# Designing an antibody against a nickel-responsive regulator

This site on a nickel-responsive regulator from unclassified Candidatus Bathyarchaeota poses a mixed chemical problem. Nonpolar side chains lie among charged residues, beside an acidic tail, and a binder must cover the greasy surface while compensating the polar groups it strips of water.

Target sequence: MRAAQKYKTVAIPVKLWDEISRVVEASGVYNNEAEFIRDAIRSKLGEVSIVTMRGIPEEKVEEEIINYIRERGKAYPSDITADLGIPYFTVTGVIQKLVEKGTLEPAEER

Starting antibody Fv: VH: EVQLVESGGGLVQPGGSLRLSCAASGFTLSDYGIHWVRQAPGQGLEWVAYISPMIRKTSYADSVKGRFTISADTSKNTAYLQMNSLRAEDTAVYYCARGTGIFSIRRSGAGLKYWGQGTLVTVSS VL: DIQMTQSPSSLSASVGDRVTITCRASQSIRNRLAWYQQKPGKAPKLLIYSASSLQSGVPSRFSGSRSGTDFTLTISSLQPEDFATYYCQQTLIKPYIFTFGQGTKVEIK

A model of the two together, with the target as the first chain:
Amino acid sequence: MRAAQKYKTVAIPVKLWDEISRVVEASGVYNNEAEFIRDAIRSKLGEVSIVTMRGIPEEKVEEEIINYIRERGKAYPSDITADLGIPYFTVTGVIQKLVEKGTLEPAEER
Amino acid sequence: EVQLVESGGGLVQPGGSLRLSCAASGFTLSDYGIHWVRQAPGQGLEWVAYISPMIRKTSYADSVKGRFTISADTSKNTAYLQMNSLRAEDTAVYYCARGTGIFSIRRSGAGLKYWGQGTLVTVSS
Amino acid sequence: DIQMTQSPSSLSASVGDRVTITCRASQSIRNRLAWYQQKPGKAPKLLIYSASSLQSGVPSRFSGSRSGTDFTLTISSLQPEDFATYYCQQTLIKPYIFTFGQGTKVEIK
């Protein structure tokens, strides 16, 4: 017998919801607002878990990822997750930030 | 084996719409950058659009901005190009191509190693 | 936008000739340039990435070089299978615009 899934609800301000809707429509990577919200929550929980378990602040996570890539020359995000124990969505969020800063760039595969 | 297969091309009237598909196999599409590149009959290559689900980016050539939308459906491992308000000058073979999924601080560029076979879009009365 | 100006638009050559094709970027793209070969009815094939790095499986007669914003593809000794159209492409990630040159058709003399 399968247990019924239980849900809690939260009120989201209309202006914030509209921002989420714009991102969902523009990005093409989320099917709906709920998927975006769940992914954002999972990412934040991953950040808190890393900090709590390892005591590492967010800027130190970024430094770890940069050092990992520097030592290996290049890296897939999935390798970083596997080797450093940082959740995949957190790794890709840091990579996005570092690409925007000009610190990282896509490289040719072997 | 990495493969990309375009579909959805055909004949459409000016002002019409068409959706192209780029079905990926041999890799997880959302981990890579995907490009659309077109080639009008007897003409050169023109870059059209880019999506990277991983770094959450989309971009478009000025010639299609506001009319074309690139997207990806991770559950189908497929990228799409929605083409609206089509014009005669949009007539071309449309290719999808895969970028890279690996990152570096050494500032090396990457090319498009993997391409589909192309799908023909004809915009004519 | 960064424009890529390729020259010549076409050339005629004989088997065994050294062939040189140039591509100029309208502003600095560092070494983020790729070269492609395309034969009629086929998708383009990557030859060179990062201005001078030879893609795996590409014959060593192909080479690329950079001087500032000027890029060169050289075929040291043209072969029958090298008659094709060649394109350069700027591959600088930001601002996520990946412009091609207009192409150079290499024809048999």
């Amino acid at each position: 017998m399968r247990a019924a899934q239980k849900y809690k609800t939260v009120a989201i301000p209309v202006k914030l919801w509209d921002e989420i809707s714009r991102v969902v429509e523009a990005s093409g990577v989320y099917n709906n607002e709920a998927e975006f919200i769940r992914d954002a929550i999972r990412s934040k929980l991953g950040e808190v878990s890393i900090v709590t378990m390892r005591g590492i602040p967010e800027e130190k996570v970024e430094e770890e990822i940069i050092n990992y890539i520097r030592e290996r020359g290049k890296a897939y995000p999935s390798d970083i997750t596997a080797d450093l124990g940082i959740p995949y969505f957190t790794v890709t969020g840091v990579i996005q930030k570092l690409v925007e800063k000009g610190t990282l760039e896509p490289a040719e595969e072997r | 084996e990495v493969q990309l297969v375009e579909s959805g091309g055909g004949l459409v009237q000016p002002g019409g719409s068409l959706r192209l598909s780029c079905a990926a196999s041999g890799f997880t599409l959302s981990d890579y950058g995907i490009h659309w590149v077109r080639q009008a009959p007897g003409q050169g290559l023109e870059w059209v659009a880019y999506i990277s689900p991983m770094i959450r980016k989309t971009s478009y050539a000025d010639s299609v901005k506001g009319r074309f939308t690139i997207s990806a459906d991770t559950s189908k491992n497929t990228a799409y190009l929605q083409m609206n308000s089509l014009r005669a000058e949009d007539t071309a073979v449309y290719y999808c191509a895969r970028g890279t999924g690996i990152f570096s601080i050494r500032r090396s560029g990457a090319g498009l190693k993997y391409w589909g076979q192309g799908t023909l879009v004809t915009v004519s009365s | 936008d960064i424009q890529m100006t390729q020259s010549p638009s076409s050339l005629s050559a004989s088997v065994g000739d050294r062939v040189t094709i140039t591509c100029r970027a309208s502003q600095s793209i560092r070494n983020r340039l790729a070269w492609y070969q395309q034969k009629p009815g086929k998708a383009p094939k990557l030859l060179i990435y990062s201005a001078s790095s030879l893609q795996s499986g590409v014959p060593s007669r192909f080479s690329g070089s950079r001087s500032g914003t000027d890029f060169t593809l050289t075929i040291s000794s043209l072969q029958p299978e090298d008659f094709a159209t060649y394109y350069c492409q700027q591959t600088l990630i930001k601002p996520y615009i990946f412009t091609f040159g207009q192409g150079t058709k290499v024809e048999i003399k």

All structures here are computer models, and every effect on binding is predicted from them rather than measured. Numbering is sequential along each chain and follows no antibody scheme. Binder residues are marked VH or VL, and all others belong to the target. The baseline is the best design so far.

## 1. VH G to R at position 101

VH G101, in CDR-H3, only grazes Y76, P77 and E109. With arginine, the design comes out far behind in the prediction. No reliable pose emerges, so the cause is uncertain, but the loop may need glycine's small size or backbone freedom. Glycine stays.

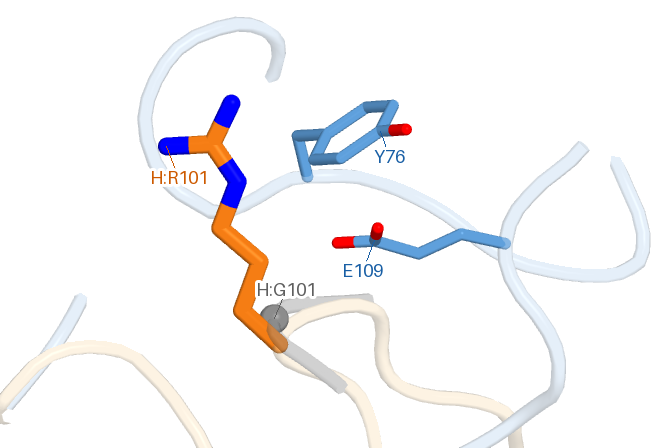
VH G to R at position 101 near Y76 and E109, with the old side chain gray, the new one orange and target residues blue. In every panel, a dashed line is a polar contact in that particular model; only those that persist from model to model count as bonds in the text.

## 2. VH S to K at position 108

VH S108, also in CDR-H3, brushes target E105, P106 and A107. Lysine is predicted to diminish binding and is dropped. It makes the same faint contacts, with no salt bridge to E105, so the contacts leave the loss unexplained.

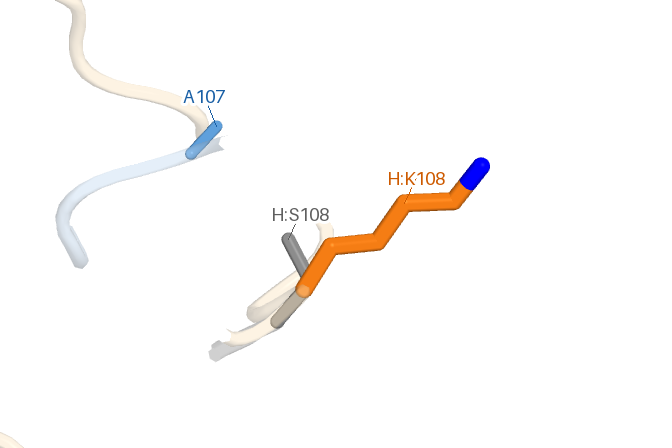
VH S to K at position 108, beside target A107.

## 3. VH K to Y at position 57

In CDR-H2, VH K57 lies against E100 and forms a salt bridge with it. The predicted effect of tyrosine is strongly negative, and lysine remains. The new complex cannot be modelled with confidence, though losing the charge pair is a plausible cause.

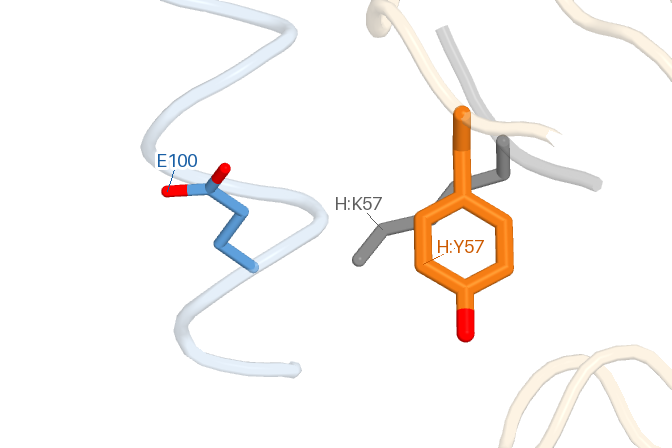
VH K to Y at position 57, beside target E100.

## 4. VH I to T at position 102

VH I102 in CDR-H3 nestles among K74, A75, Y76, A107 and E109, sharing a backbone hydrogen bond with A107. Threonine comes out behind in the prediction and is set aside. Its pose is uncertain, but a smaller, more polar side chain probably fills this space less well.

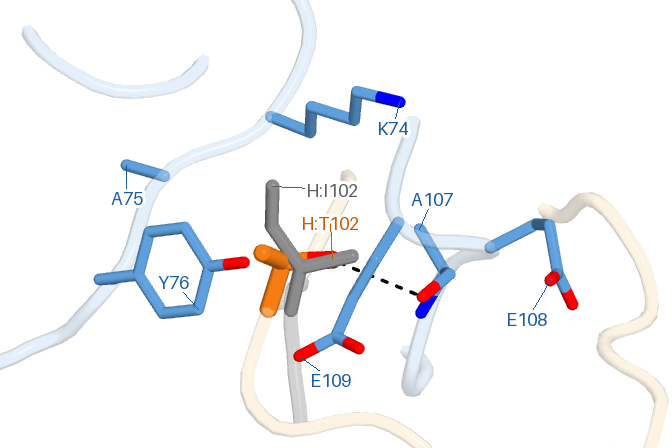
VH I to T at position 102, among target K74, A75, Y76 and A107 to E109.

## 5. VH R to P at position 106

VH R106 in CDR-H3 has no lasting contact with the target. Proline is predicted to boost binding and enters the baseline.

It rests against T103, and contacts shift elsewhere. VH R56 gains a salt bridge to D39 and leaves F89, while framework VH S71 meets N31. VH D73 approaches the like-charged E35, and hydrogen bonds from VH I55 to Q96 and VH S104 to G73 disappear. Proline restricts the backbone and may stabilize a useful loop shape, although the gain could also reflect the wider rearrangement.

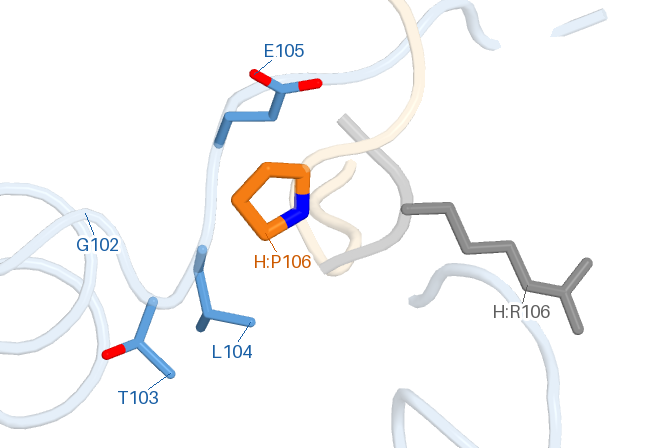
VH R to P at position 106 near target G102 to E105, with the old binder overlaid on the new pose.

## 6. VL Y to W at position 96

In the current baseline, VL Y96 of CDR-L3 only just reaches V99. Tryptophan comes out ahead in the prediction and is carried forward. It sits against V99, and its larger ring system probably buries more nonpolar surface. Elsewhere, VH T74 gains a hydrogen bond to R42.

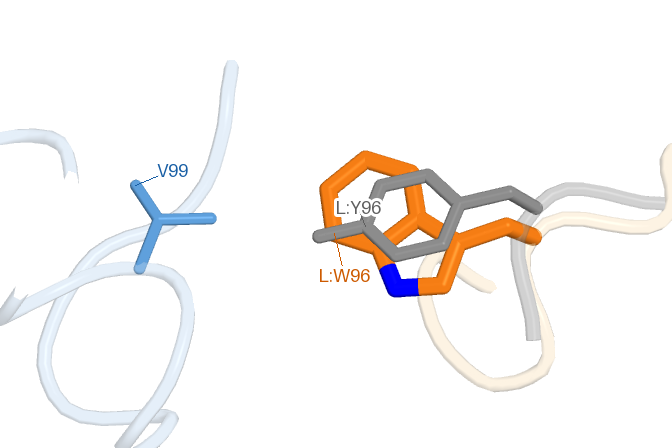
VL Y to W at position 96, beside target V99.

## 7. VH S to R at position 104

VH S104 in CDR-H3 contacts K74 and bonds backbone to backbone with E105. For arginine, the predicted effect is negative, so serine stays. Arginine keeps both contacts and adds A107, while VH T58 meets V29 and VH P106 meets L104. Placing a positive charge near K74 may cost more than the added packing returns.

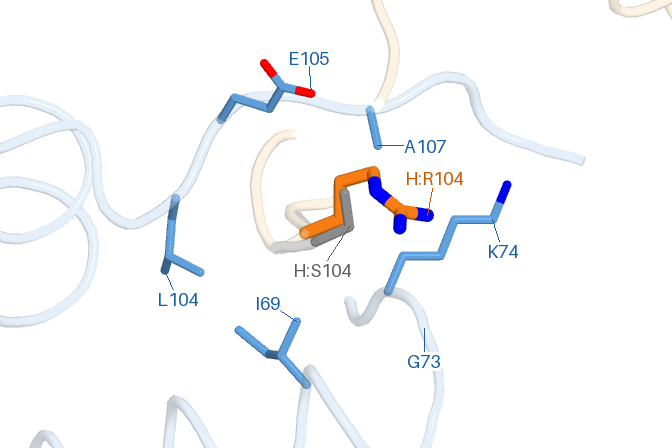
VH S to R at position 104, near target I69, G73, K74, E105 and A107.

## 8. VH I to L at position 55

VH I55 in CDR-H2 leans on the helix residues Q96 and V99. The predicted effect of leucine is positive, and it joins the baseline. It touches the same partners, while VH R56 loses contact with Q96. The contacts do not explain the gain, though moving the branch away from the backbone may ease the fit.

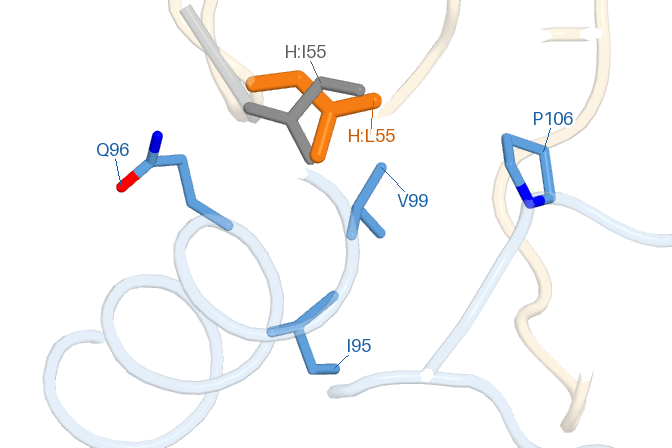
VH I to L at position 55, near target I95, Q96, V99 and P106.

## 9. VH P to L at position 53

VH P53 in CDR-H2 has no consistent target partner. Leucine comes out about level in the prediction and is not kept. It skims E35 and D39, while VH R56 regains Q96 and VH T69 meets G28. These additions seem too marginal to matter.

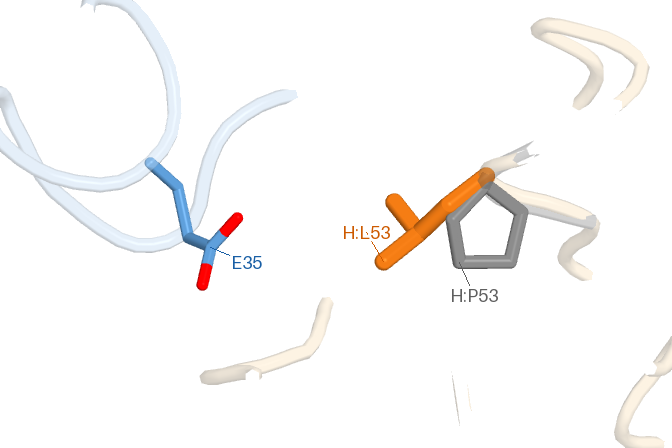
VH P to L at position 53, near target E35.

## 10. VH A to S at position 110

VH A110 in CDR-H3 lies against A107 and E108. Serine is predicted to leave binding much the same, so alanine remains. The packing persists, and the added hydroxyl finds no hydrogen bond to the target, which may be why nothing is gained.

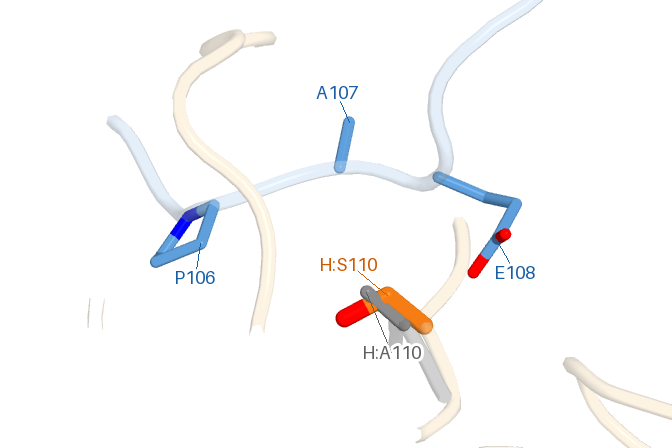
VH A to S at position 110, beside target P106, A107 and E108.

## 11. VH S to Q at position 104

VH S104 still touches K74 and pairs with the backbone of E105. The predicted effect of glutamine is roughly neutral, and the baseline holds. Glutamine preserves those contacts, adds packing with E105 and A107, and makes another hydrogen bond to E105. VH P106 also reaches L104. Ordering and dehydrating a flexible polar side chain may cancel these gains.

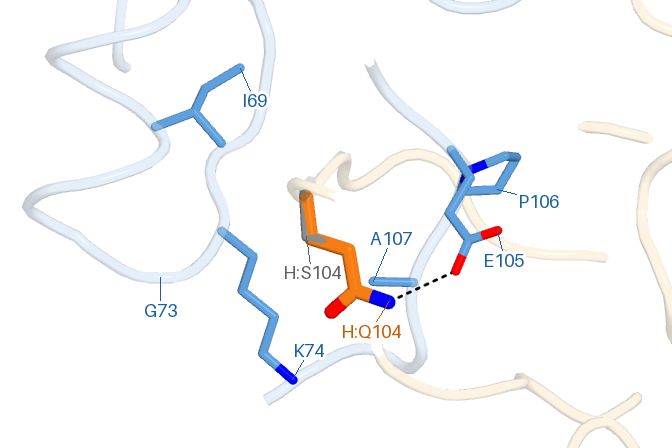
VH S to Q at position 104, near target I69, G73, K74, E105 and A107.

## 12. VH R to G at position 107

VH R107 in CDR-H3 hydrogen-bonds to E105 through its backbone. Glycine makes little difference to predicted binding and is not adopted. The bond survives, suggesting that the side chain contributes little. Elsewhere, VH D73 loses a salt bridge to R38 and VH T74 loses packing with E35.

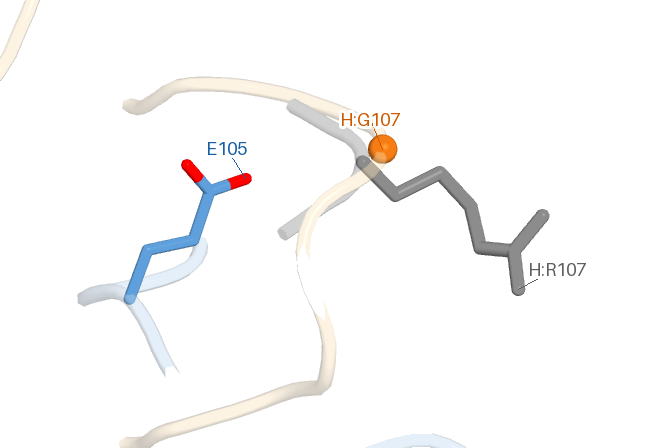
VH R to G at position 107, beside target E105.

## 13. VH S to T at position 104

This change adds a methyl group to VH S104, which contacts K74 and the E105 backbone. Threonine is predicted to diminish binding sharply, and serine stays.

Both contacts persist, threonine adds A107 packing and a hydrogen bond to the G73 backbone, and VH P106 meets L104. None of this accounts for the loss. Since the longer glutamine is tolerated, branching next to the backbone may strain the loop.

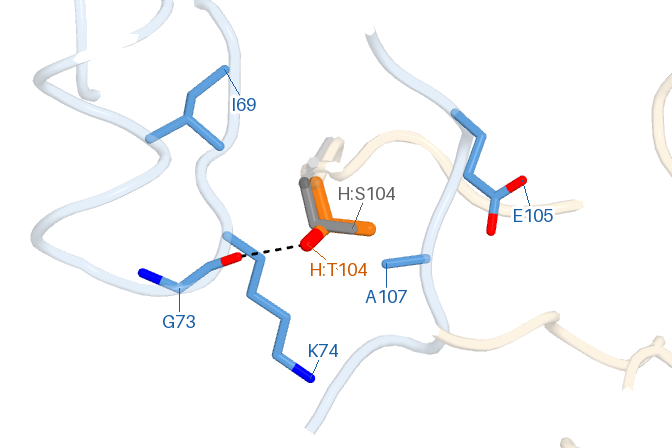
VH S to T at position 104, near target I69, G73, K74, E105 and A107.

## 14. VH R to Y at position 56

VH R56 in CDR-H2 enters this round salt-bridged to D39. Tyrosine finishes about even in the prediction, so arginine is retained. Tyrosine hydrogen-bonds to D39 and contacts Q96, while VH D73 loses its bridge to R38 and VH Y80 leaves N31. Gains and losses plausibly balance.

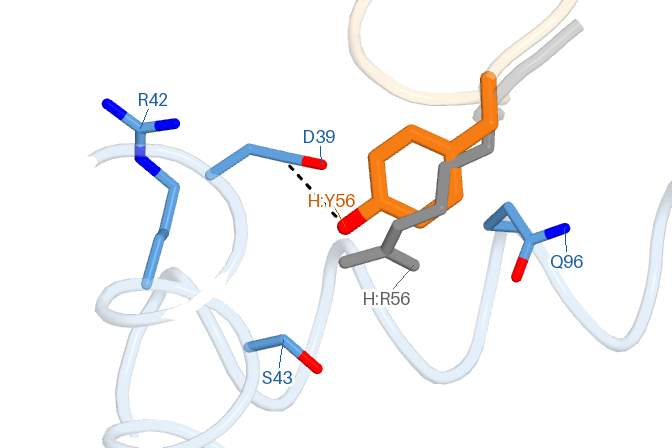
VH R to Y at position 56, near target D39, R42, S43 and Q96.

## The resulting design

The best design carries VH R to P at position 106, VL Y to W at position 96 and VH I to L at position 55. It comes out far ahead of the start in the prediction, with a confidently modelled interface.

Final sequence: VH: EVQLVESGGGLVQPGGSLRLSCAASGFTLSDYGIHWVRQAPGQGLEWVAYISPMLRKTSYADSVKGRFTISADTSKNTAYLQMNSLRAEDTAVYYCARGTGIFSIPRSGAGLKYWGQGTLVTVSS VL: DIQMTQSPSSLSASVGDRVTITCRASQSIRNRLAWYQQKPGKAPKLLIYSASSLQSGVPSRFSGSRSGTDFTLTISSLQPEDFATYYCQQTLIKPWIFTFGQGTKVEIK

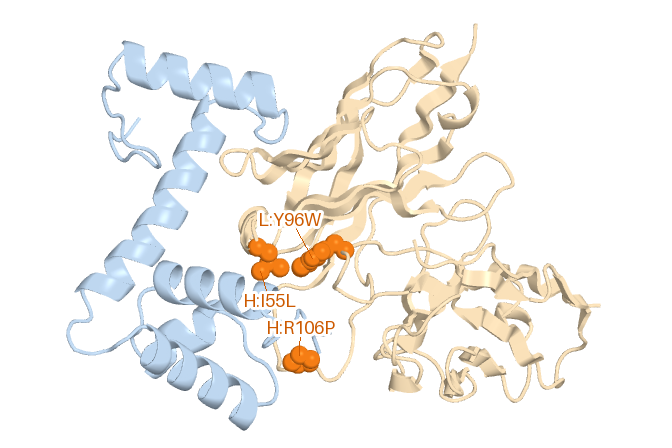
The whole final complex, with the target pale blue, the binder pale orange and changed side chains as orange spheres.

## What this target wants

In the models, CDR-H3 carries the interface. VH I102, VH F103 and VH S104 pair with the target backbone, and VH F103 covers target P77, I95, V99 and P106. The predictions favor glycine at VH 101, nonpolar bulk at VH 102, serine or glutamine at VH 104, and proline at VH 106. Around V99, they favor leucine at VH 55 and tryptophan at VL 96.

Positive charges pair with specific acids: VH K57 with E100 and, though untested here, VH R98 with E109 and VL R32 with E105. The predictions argue against tyrosine at VH 57, threonine at VH 102 or 104, and new positive charges at VH 101, 104 or 108. Extra contacts alone do not ensure better predicted binding.